The target is a DUF1878 domain-containing protein from Eubacteriales. Its site is a mostly helical surface where hydrophobic side chains lie among polar and charged ones.

Target sequence: MSFKELTKYRMQLLKVLSEKEFSLDFHIFAMEAVQDAQYISEEDAENVAKLIVDCANAGDGEDEIIEKARFKVDYEKYVFGVKKALYGLGVEDGRVENLMSLYKEDLMNAFNHGWSAECVAENMNDDY

Starting minibinder, 64 residues: NIMKELEIEELEEEIEGLKAIIEQIREAGDASQPTLLHLRLTFFDIGANKRRIFELEEEMRREQ

Folding the sequences together gives this model.
């Protein structure tokens, strides 16, 4: 994947931020949200940037964009946290990816119900 | 892995310093273009440090 493809939406985000009047707090939020996602993966960073760009182009207000992007980043962090907890239990890479795929819908339900990443990882490892 | 653990600690200290710069920018309340550029560069540095920490942690895990 080229550098241009890896940064397409992050560059569009910078353009949108410069062209529209957003608060300083929104600038900090947007950069922080993309950064948090980038820690997980470059693809996640692009997806968060795309979400913010799309919402801004649709005319959404700052609070609405923050709510949507924060939820997306929080869930991405949760999923990453479950993977890290599985690694902490000694689960091998191939099995981690298999468990994460099998539990995809259950992960969203667990997130919405407030289960800790550690408890989810233990249940996943015990079930299989 | 002692050398990698020391590097991680240094990176974490650098990240805290960079976060303090972001808080100074937030407190000043200046949304001028030079400040927004400084903010952008500060976040870039934090991200690079966090990525390096992740890579070191993965290397330590795979070596065990």
């Amino acid at each position: 994947m080229s550098f241009k493809e890896l940064t397409k939406y992050r560059m569009q985000l910078l353009k949108v931020l410069s062209e529209k009047e957003f608060s300083l707090d929104f600038h900090i939020f947007a950069m922080e949200a993309v950064q948090d996602a980038q820690y997980i993966s470059e693809e996640d960073a692009e997806n968060v940037a795309k979400l913010i760009v799309d919402c801004a182009n649709a005319g959404d207000g700052e609070d609405e964009i923050i709510e949507k992007a924060r939820f997306k980043v929080d869930y991405e962090k949760y999923v990453f946290g479950v993977k890290k907890a599985l690694y902490g239990l000694g689960v091998e890479d191939g099995r981690v990816e298999n468990l994460m795929s099998l539990y995809k819908e259950d992960l969203m339900n667990a997130f919405n119900h407030g289960w800790s990443a550690e408890c989810v990882a233990e249940n996943m490892n015990d079930d299989y | 892995n002692i050398m990698k653990e020391l590097e991680i600690e240094e990176l974490e200290e650098e990240i805290e310093g960079l976060k303090a710069i972001i808080e100074q920018i937030r407190e000043a309340g200046d949304a001028s273009q030079p400040t927004l550029l400084h903010l952008r560069l500060t976040f870039f540095d934090i991200g690079a440090n966090k990525r390096r920490i992740f890579e070191l942690e993965e290397e330590m895990r795979r070596e065990q």

Every complex described here is a computed model, and every binding outcome is a prediction drawn from such models, not a measurement.

At the start, the binder's first helix meets target Leu24, Asp25 and Ile28, while its second runs past target His27, Met31, Gln35 and Tyr39. Each variant changes the best binder so far, called the incumbent, and is compared with it.

What happens on changing leucine 36 to valine and arginine 51 to serine, both in the second helix?

Result: The variant underperforms in silico and cannot be placed reliably on the target. Binder Leu36 originally rests against target His27, while Arg51 skims target Gln38 and its neighbours. Shortening either side chain could be responsible.

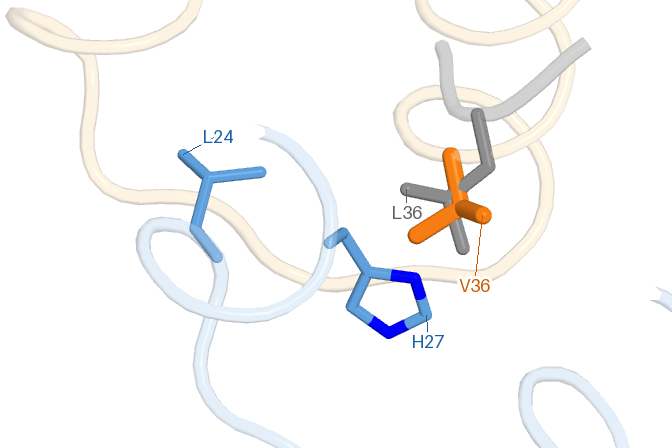
Leucine 36 to valine, with the old side chain gray, the new one orange, and target Leu24 and His27 blue. These views use one predicted model apiece and draw its polar contacts as dashes; only those that persist from model to model count as bonds in the text.

How does the design fare with arginine 40 to lysine and glycine 47 to glutamine?

Result: It underperforms in silico, with no dependable binding geometry. Lysine keeps the charge of binder Arg40 but may not reproduce its contacts with target Leu14 and Met31, and glutamine adds bulk near target Gln35.

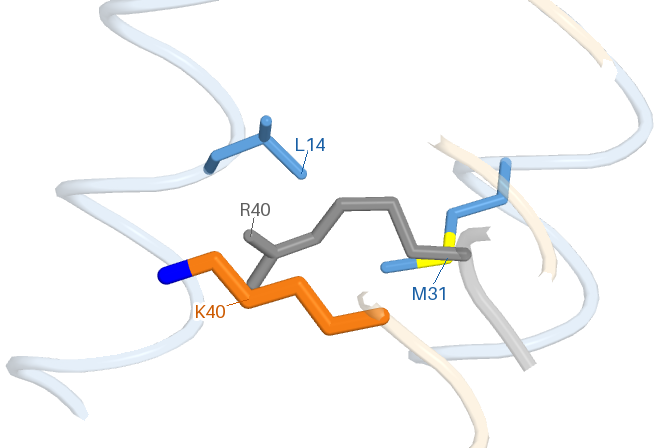
Arginine 40 to lysine, beside target Leu14 and Met31.

What does phenylalanine 43 to leucine do alone?

Result: Leucine underperforms in silico, leaving the binder's placement uncertain. The original ring, midway along the second helix, spans target Ile28, Met31, Glu32 and Gln35. A smaller hydrophobic group probably cannot cover that surface.

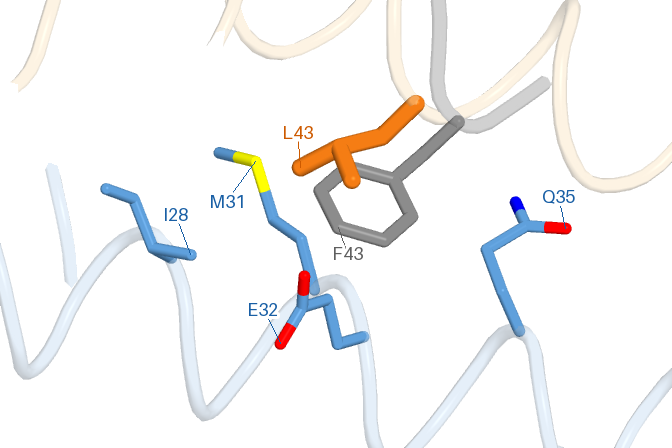
Phenylalanine 43 to leucine, with target Ile28, Met31, Glu32 and Gln35.

What follows from isoleucine 46 to serine, one turn along?

Result: This variant underperforms in silico and yields no trustworthy pose. Binder Ile46 leans on target Gln35, a contact that small, polar serine seems unlikely to replace.

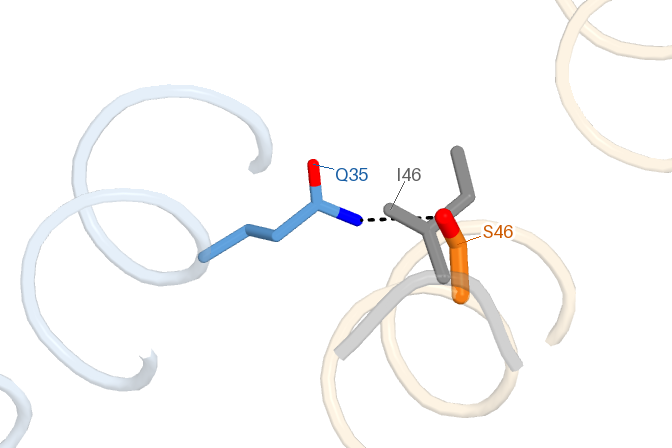
Isoleucine 46 to serine, beside target Gln35.

How do glycine 47 to tyrosine and lysine 50 to phenylalanine affect the design?

Result: Together they underperform in silico, and the modelled arrangement is unreliable. Binder Lys50 normally touches target Tyr39 and forms a salt bridge with Asp36, which phenylalanine cannot do. Tyrosine may also crowd target Gln35.

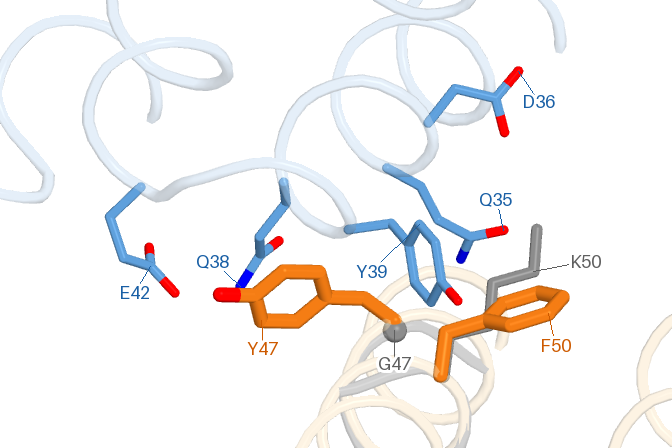
Glycine 47 to tyrosine and lysine 50 to phenylalanine, overlaid on the incumbent's pose, with target Gln35, Asp36 and Tyr39.

What happens with arginine 40 to tryptophan and phenylalanine 44 to tyrosine?

Result: The variant far outperforms the start in silico and becomes the incumbent. Binder Trp40 keeps arginine's contacts with target Leu14 and Met31 and adds Leu6, Arg10, Leu13 and Val34, a largely hydrophobic patch that plausibly suits an uncharged side chain. Where binder Phe44 had no lasting partner, Tyr44 lies against target Arg10 and Gln38, with a backbone hydrogen bond to the latter.

The pose also shifts: binder Arg26 gains a salt bridge with target Glu32, and binder Lys50 loses its hold on target Asp36 and Tyr39. Neither change can be credited alone.

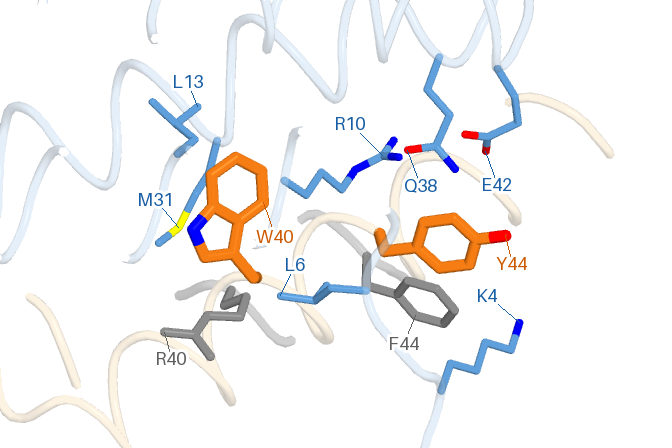
Arginine 40 to tryptophan and phenylalanine 44 to tyrosine, among target Leu6, Arg10, Leu13, Met31 and Gln38.

What is the effect of glutamine 33 to glutamate with phenylalanine 43 to leucine?

Result: The pair underperforms in silico by a wide margin. Binder Leu43 retains target Met31 but gives up Ile28, Glu32 and Gln35, echoing the earlier leucine variant. Binder position 33 loses a faint contact with target Leu14, and its new charge may contribute.

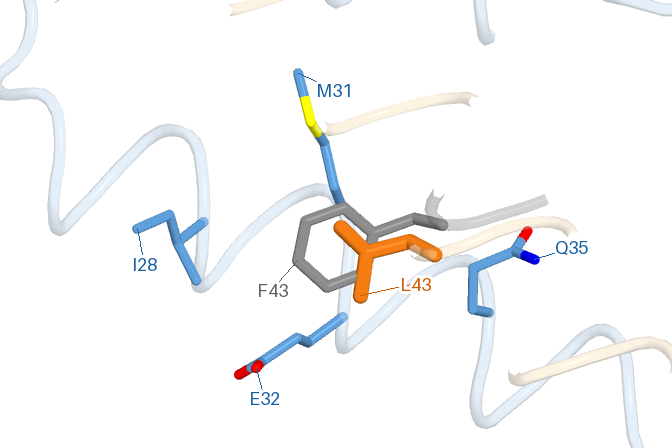
Phenylalanine 43 to leucine, facing target Ile28, Met31, Glu32 and Gln35.

How does aspartate 45 to glutamate compare?

Result: It ties with the incumbent in silico and is not kept. Binder Asp45 only grazes target Lys4, and glutamate finds no steady partner, so little seems to depend on this acid's length.

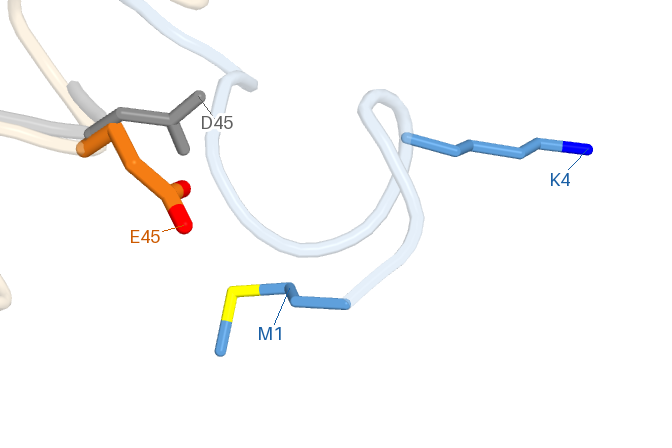
Aspartate 45 to glutamate, with target Met1 and Lys4.

What comes of glycine 47 to leucine?

Result: The change underperforms in silico. Leucine makes fuller contact with target Gln35 and Gln38, but binder Tyr44 loses its hydrogen bond to target Gln38, and binder Leu41 leaves target Leu6. Bulk here may push neighbouring interactions out of place.

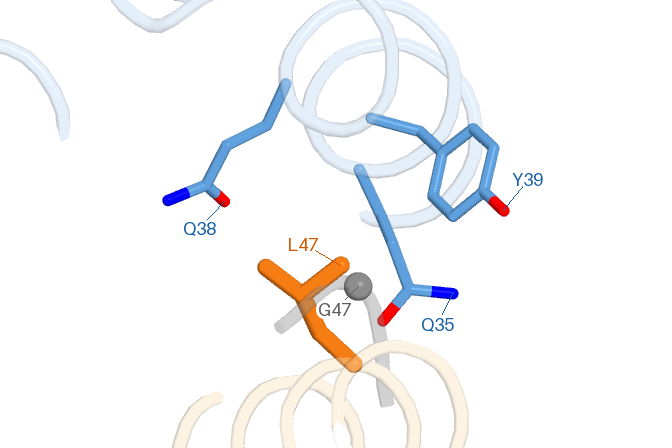
Glycine 47 to leucine, beside target Gln35, Gln38 and Tyr39.

How does the design respond to leucine 18 to phenylalanine and phenylalanine 43 to methionine?

Result: It underperforms heavily in silico. Binder position 18, in the first helix, has no stable target contact either way. Met43 reaches target Met31 and Glu32 but misses Ile28 and Gln35, and binder Tyr44 loses its hydrogen bond. A flexible chain appears a poor substitute for the ring, although that change is not isolated.

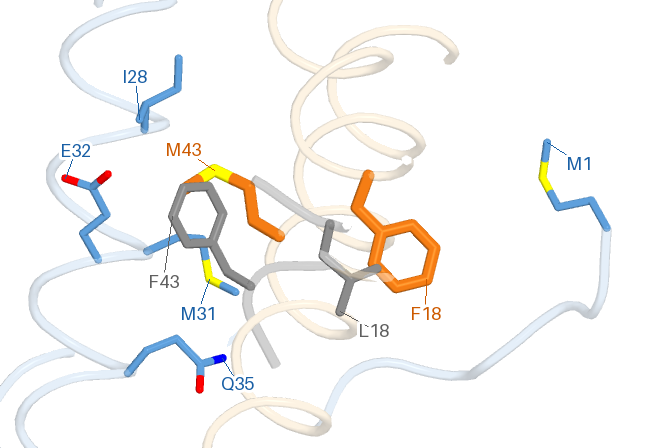
Leucine 18 to phenylalanine and phenylalanine 43 to methionine, with target Ile28, Met31, Glu32 and Gln35.

What does isoleucine 46 to serine do in the present incumbent?

Result: Serine again underperforms in silico. It hydrogen bonds to target Gln35 in place of isoleucine's packing, while contacts elsewhere are both gained and lost. The polar bond apparently does not make up for the missing nonpolar surface.

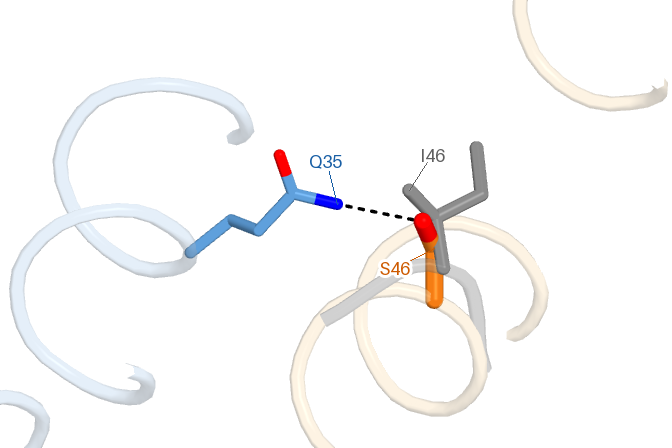
Isoleucine 46 to serine, next to target Gln35.

What follows from glycine 29 to alanine and leucine 36 to phenylalanine?

Result: In silico, the variant greatly underperforms. Binder position 29, in the loop, stays at the fringe of target Leu24. Phe36 keeps target His27 but trades Leu14 for Leu24, and binder Trp40 loses target Leu13. The larger ring may disturb how the helix sits.

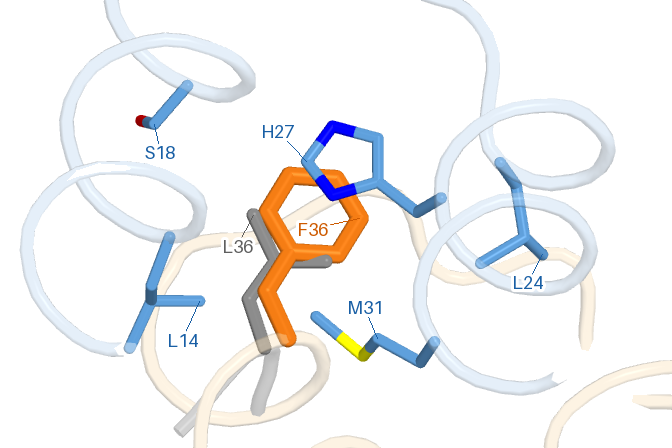
Leucine 36 to phenylalanine, among target Leu14, Leu24 and His27.

How do leucine 37 to arginine and glycine 47 to tyrosine fare?

Result: They underperform in silico. Binder Arg37 gives up leucine's hydrophobic contact with target Leu6. Tyr47 reaches target Gln38 and Tyr39, but binder Tyr44 loses its hold on that same glutamine, suggesting that the tyrosines compete for room.

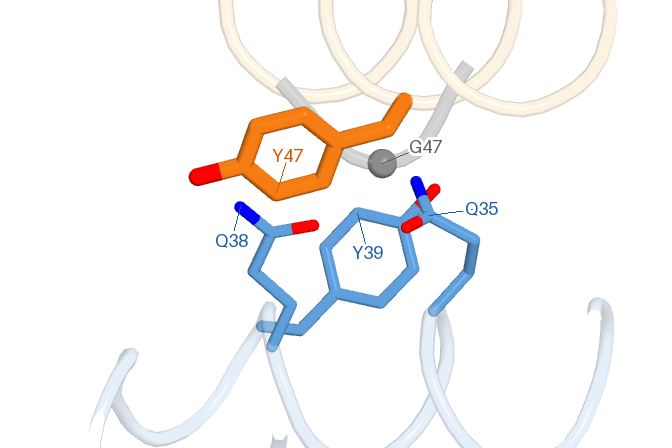
Glycine 47 to tyrosine, with target Gln35, Gln38 and Tyr39.

What is the effect of arginine 26 to lysine, in the first helix?

Result: Lysine outperforms arginine in silico and is carried forward. It stays against target Ile28 but drops the salt bridges to Asp25 and Glu32. Meanwhile binder Trp40 gains target Ala30, and binder Phe43 loses its packing against target Gln35. These contacts do not readily explain the improvement.

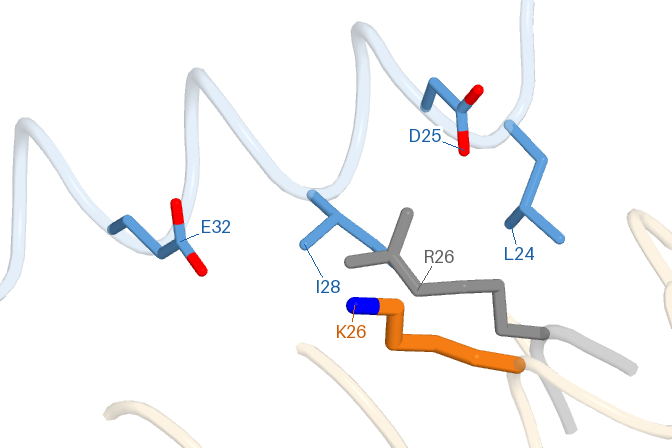
Arginine 26 to lysine, near target Leu24, Asp25, Ile28 and Glu32.

What happens with glycine 47 to glutamine and lysine 50 to phenylalanine?

Result: The variant underperforms sharply in silico, and no credible pose emerges. Both original residues only brush the target around Gln35. Crowding at binder position 47 would fit the earlier variants, but phenylalanine may share the blame.

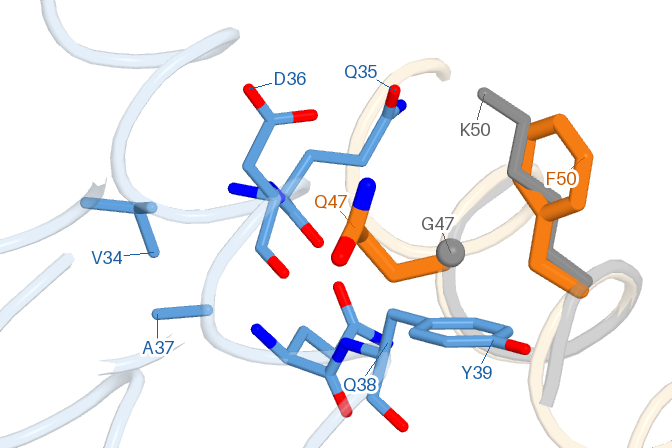
Glycine 47 to glutamine and lysine 50 to phenylalanine, overlaid on the incumbent's pose, with target Gln35, Gln38 and Tyr39.

What comes of asparagine 49 to serine and phenylalanine 54 to arginine?

Result: This pair outperforms the incumbent in silico and replaces it. Late in the second helix, binder Arg54 preserves phenylalanine's contacts with target Tyr39 and Phe80 and adds hydrogen bonds to the backbone of Tyr39 and Ile40. Binder Arg51, their previous partner, switches to the backbone of target Gln38. Arginine can both lie against rings and donate hydrogen bonds, making it the likelier contributor, since binder position 49 has no steady target contact before or after.

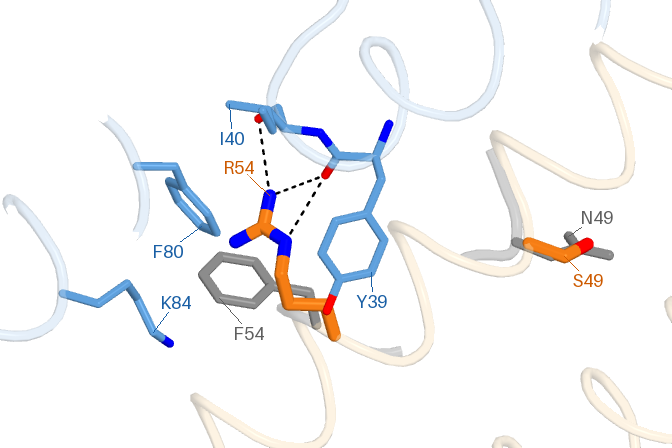
Asparagine 49 to serine and phenylalanine 54 to arginine, with target Tyr39, Ile40, Phe80 and Lys84.

How do alanine 31 to lysine and leucine 41 to phenylalanine compare?

Result: They come out about level in silico, so the incumbent stays. From the binder's loop, Lys31 reaches target Ser23 and Leu24 and bonds to the backbone of Phe22. Binder Phe41 adds target Glu5 to Lys4 and Leu6. Losses elsewhere, including binder Gln33's hydrogen bond to target Ser18, may offset these gains.

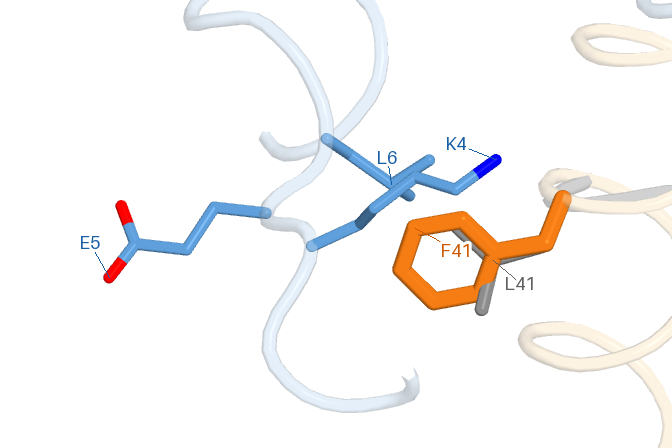
Leucine 41 to phenylalanine, beside target Lys4, Glu5 and Leu6.

What do phenylalanine 43 to valine and tyrosine 44 to valine do together?

Result: The valines underperform in silico by a large margin. Binder Val43 touches target Met31 and Gln35 but loses Glu32, while Val44 keeps target Arg10 and loses Gln38. Both positions lose their backbone hydrogen bonds. Valine is probably too short to replace the rings, and it also favors helices less.

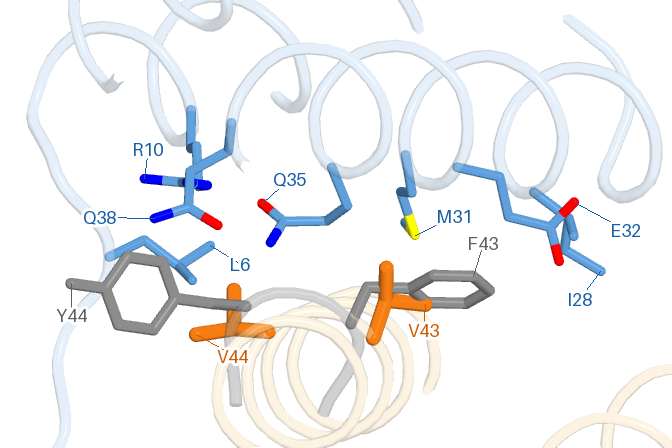
Phenylalanine 43 to valine and tyrosine 44 to valine, with target Arg10, Met31, Glu32, Gln35 and Gln38.

How does the design fare with tryptophan 40 to leucine and leucine 41 to tyrosine?

Result: It roughly matches the incumbent in silico and is not adopted. Binder Leu40 covers less than tryptophan but keeps target Arg10, Leu14 and Met31 and adds Met11. Binder Tyr41 leaves target Lys4 and Leu6 for Phe3, which binder Tyr44 now also reaches. These new contacts may compensate for the smaller side chain.

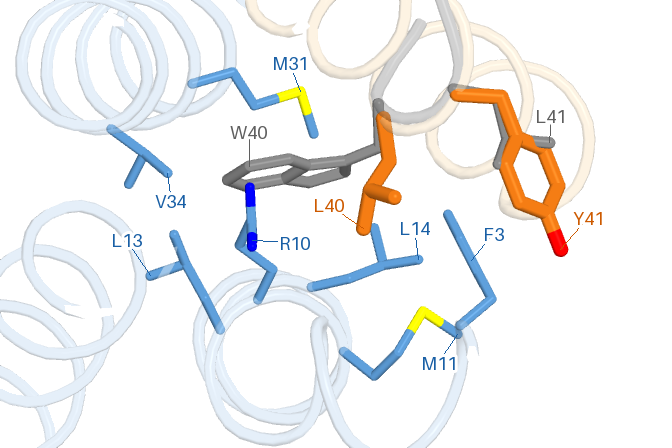
Tryptophan 40 to leucine and leucine 41 to tyrosine, among target Phe3, Arg10, Met11, Leu14 and Met31.

The best design overall carries arginine 26 to lysine, arginine 40 to tryptophan, phenylalanine 44 to tyrosine, asparagine 49 to serine and phenylalanine 54 to arginine. It far outperforms the start in silico, and its interface is predicted with confidence.

Final sequence: NIMKELEIEELEEEIEGLKAIIEQIKEAGDASQPTLLHLWLTFYDIGASKRRIRELEEEMRREQ

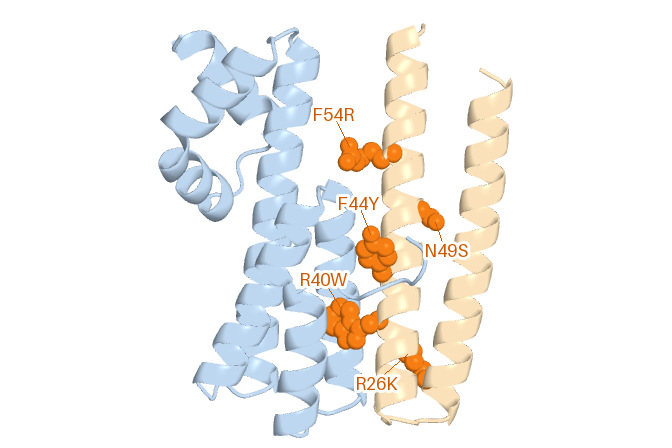
The final complex, with the target pale blue, the binder pale orange and the changed side chains as orange spheres.

The predictions favor an interface carried by the binder's second helix. Position 40 suits a hydrophobic side chain facing target Leu14 and Met31: tryptophan gives the largest gain together with binder Tyr44, which engages target Arg10 and Gln38, though leucine does about as well when paired with binder Tyr41. The models also prefer phenylalanine at binder position 43, over target Met31 and Glu32, and isoleucine at 46, against target Gln35. Toward the edges they favor lysine at binder position 26, beside target Ile28, and probably arginine at 54, for the backbone of target Tyr39 and Ile40.

They discourage replacing the ring at binder position 43, putting serine at 46 or enlarging Gly47. Replacing binder Leu36, Leu37 or Lys50 also looks unfavorable, although that evidence comes only from paired changes. An extra contact is no guarantee of better predicted binding, especially when it costs one that the helix already makes.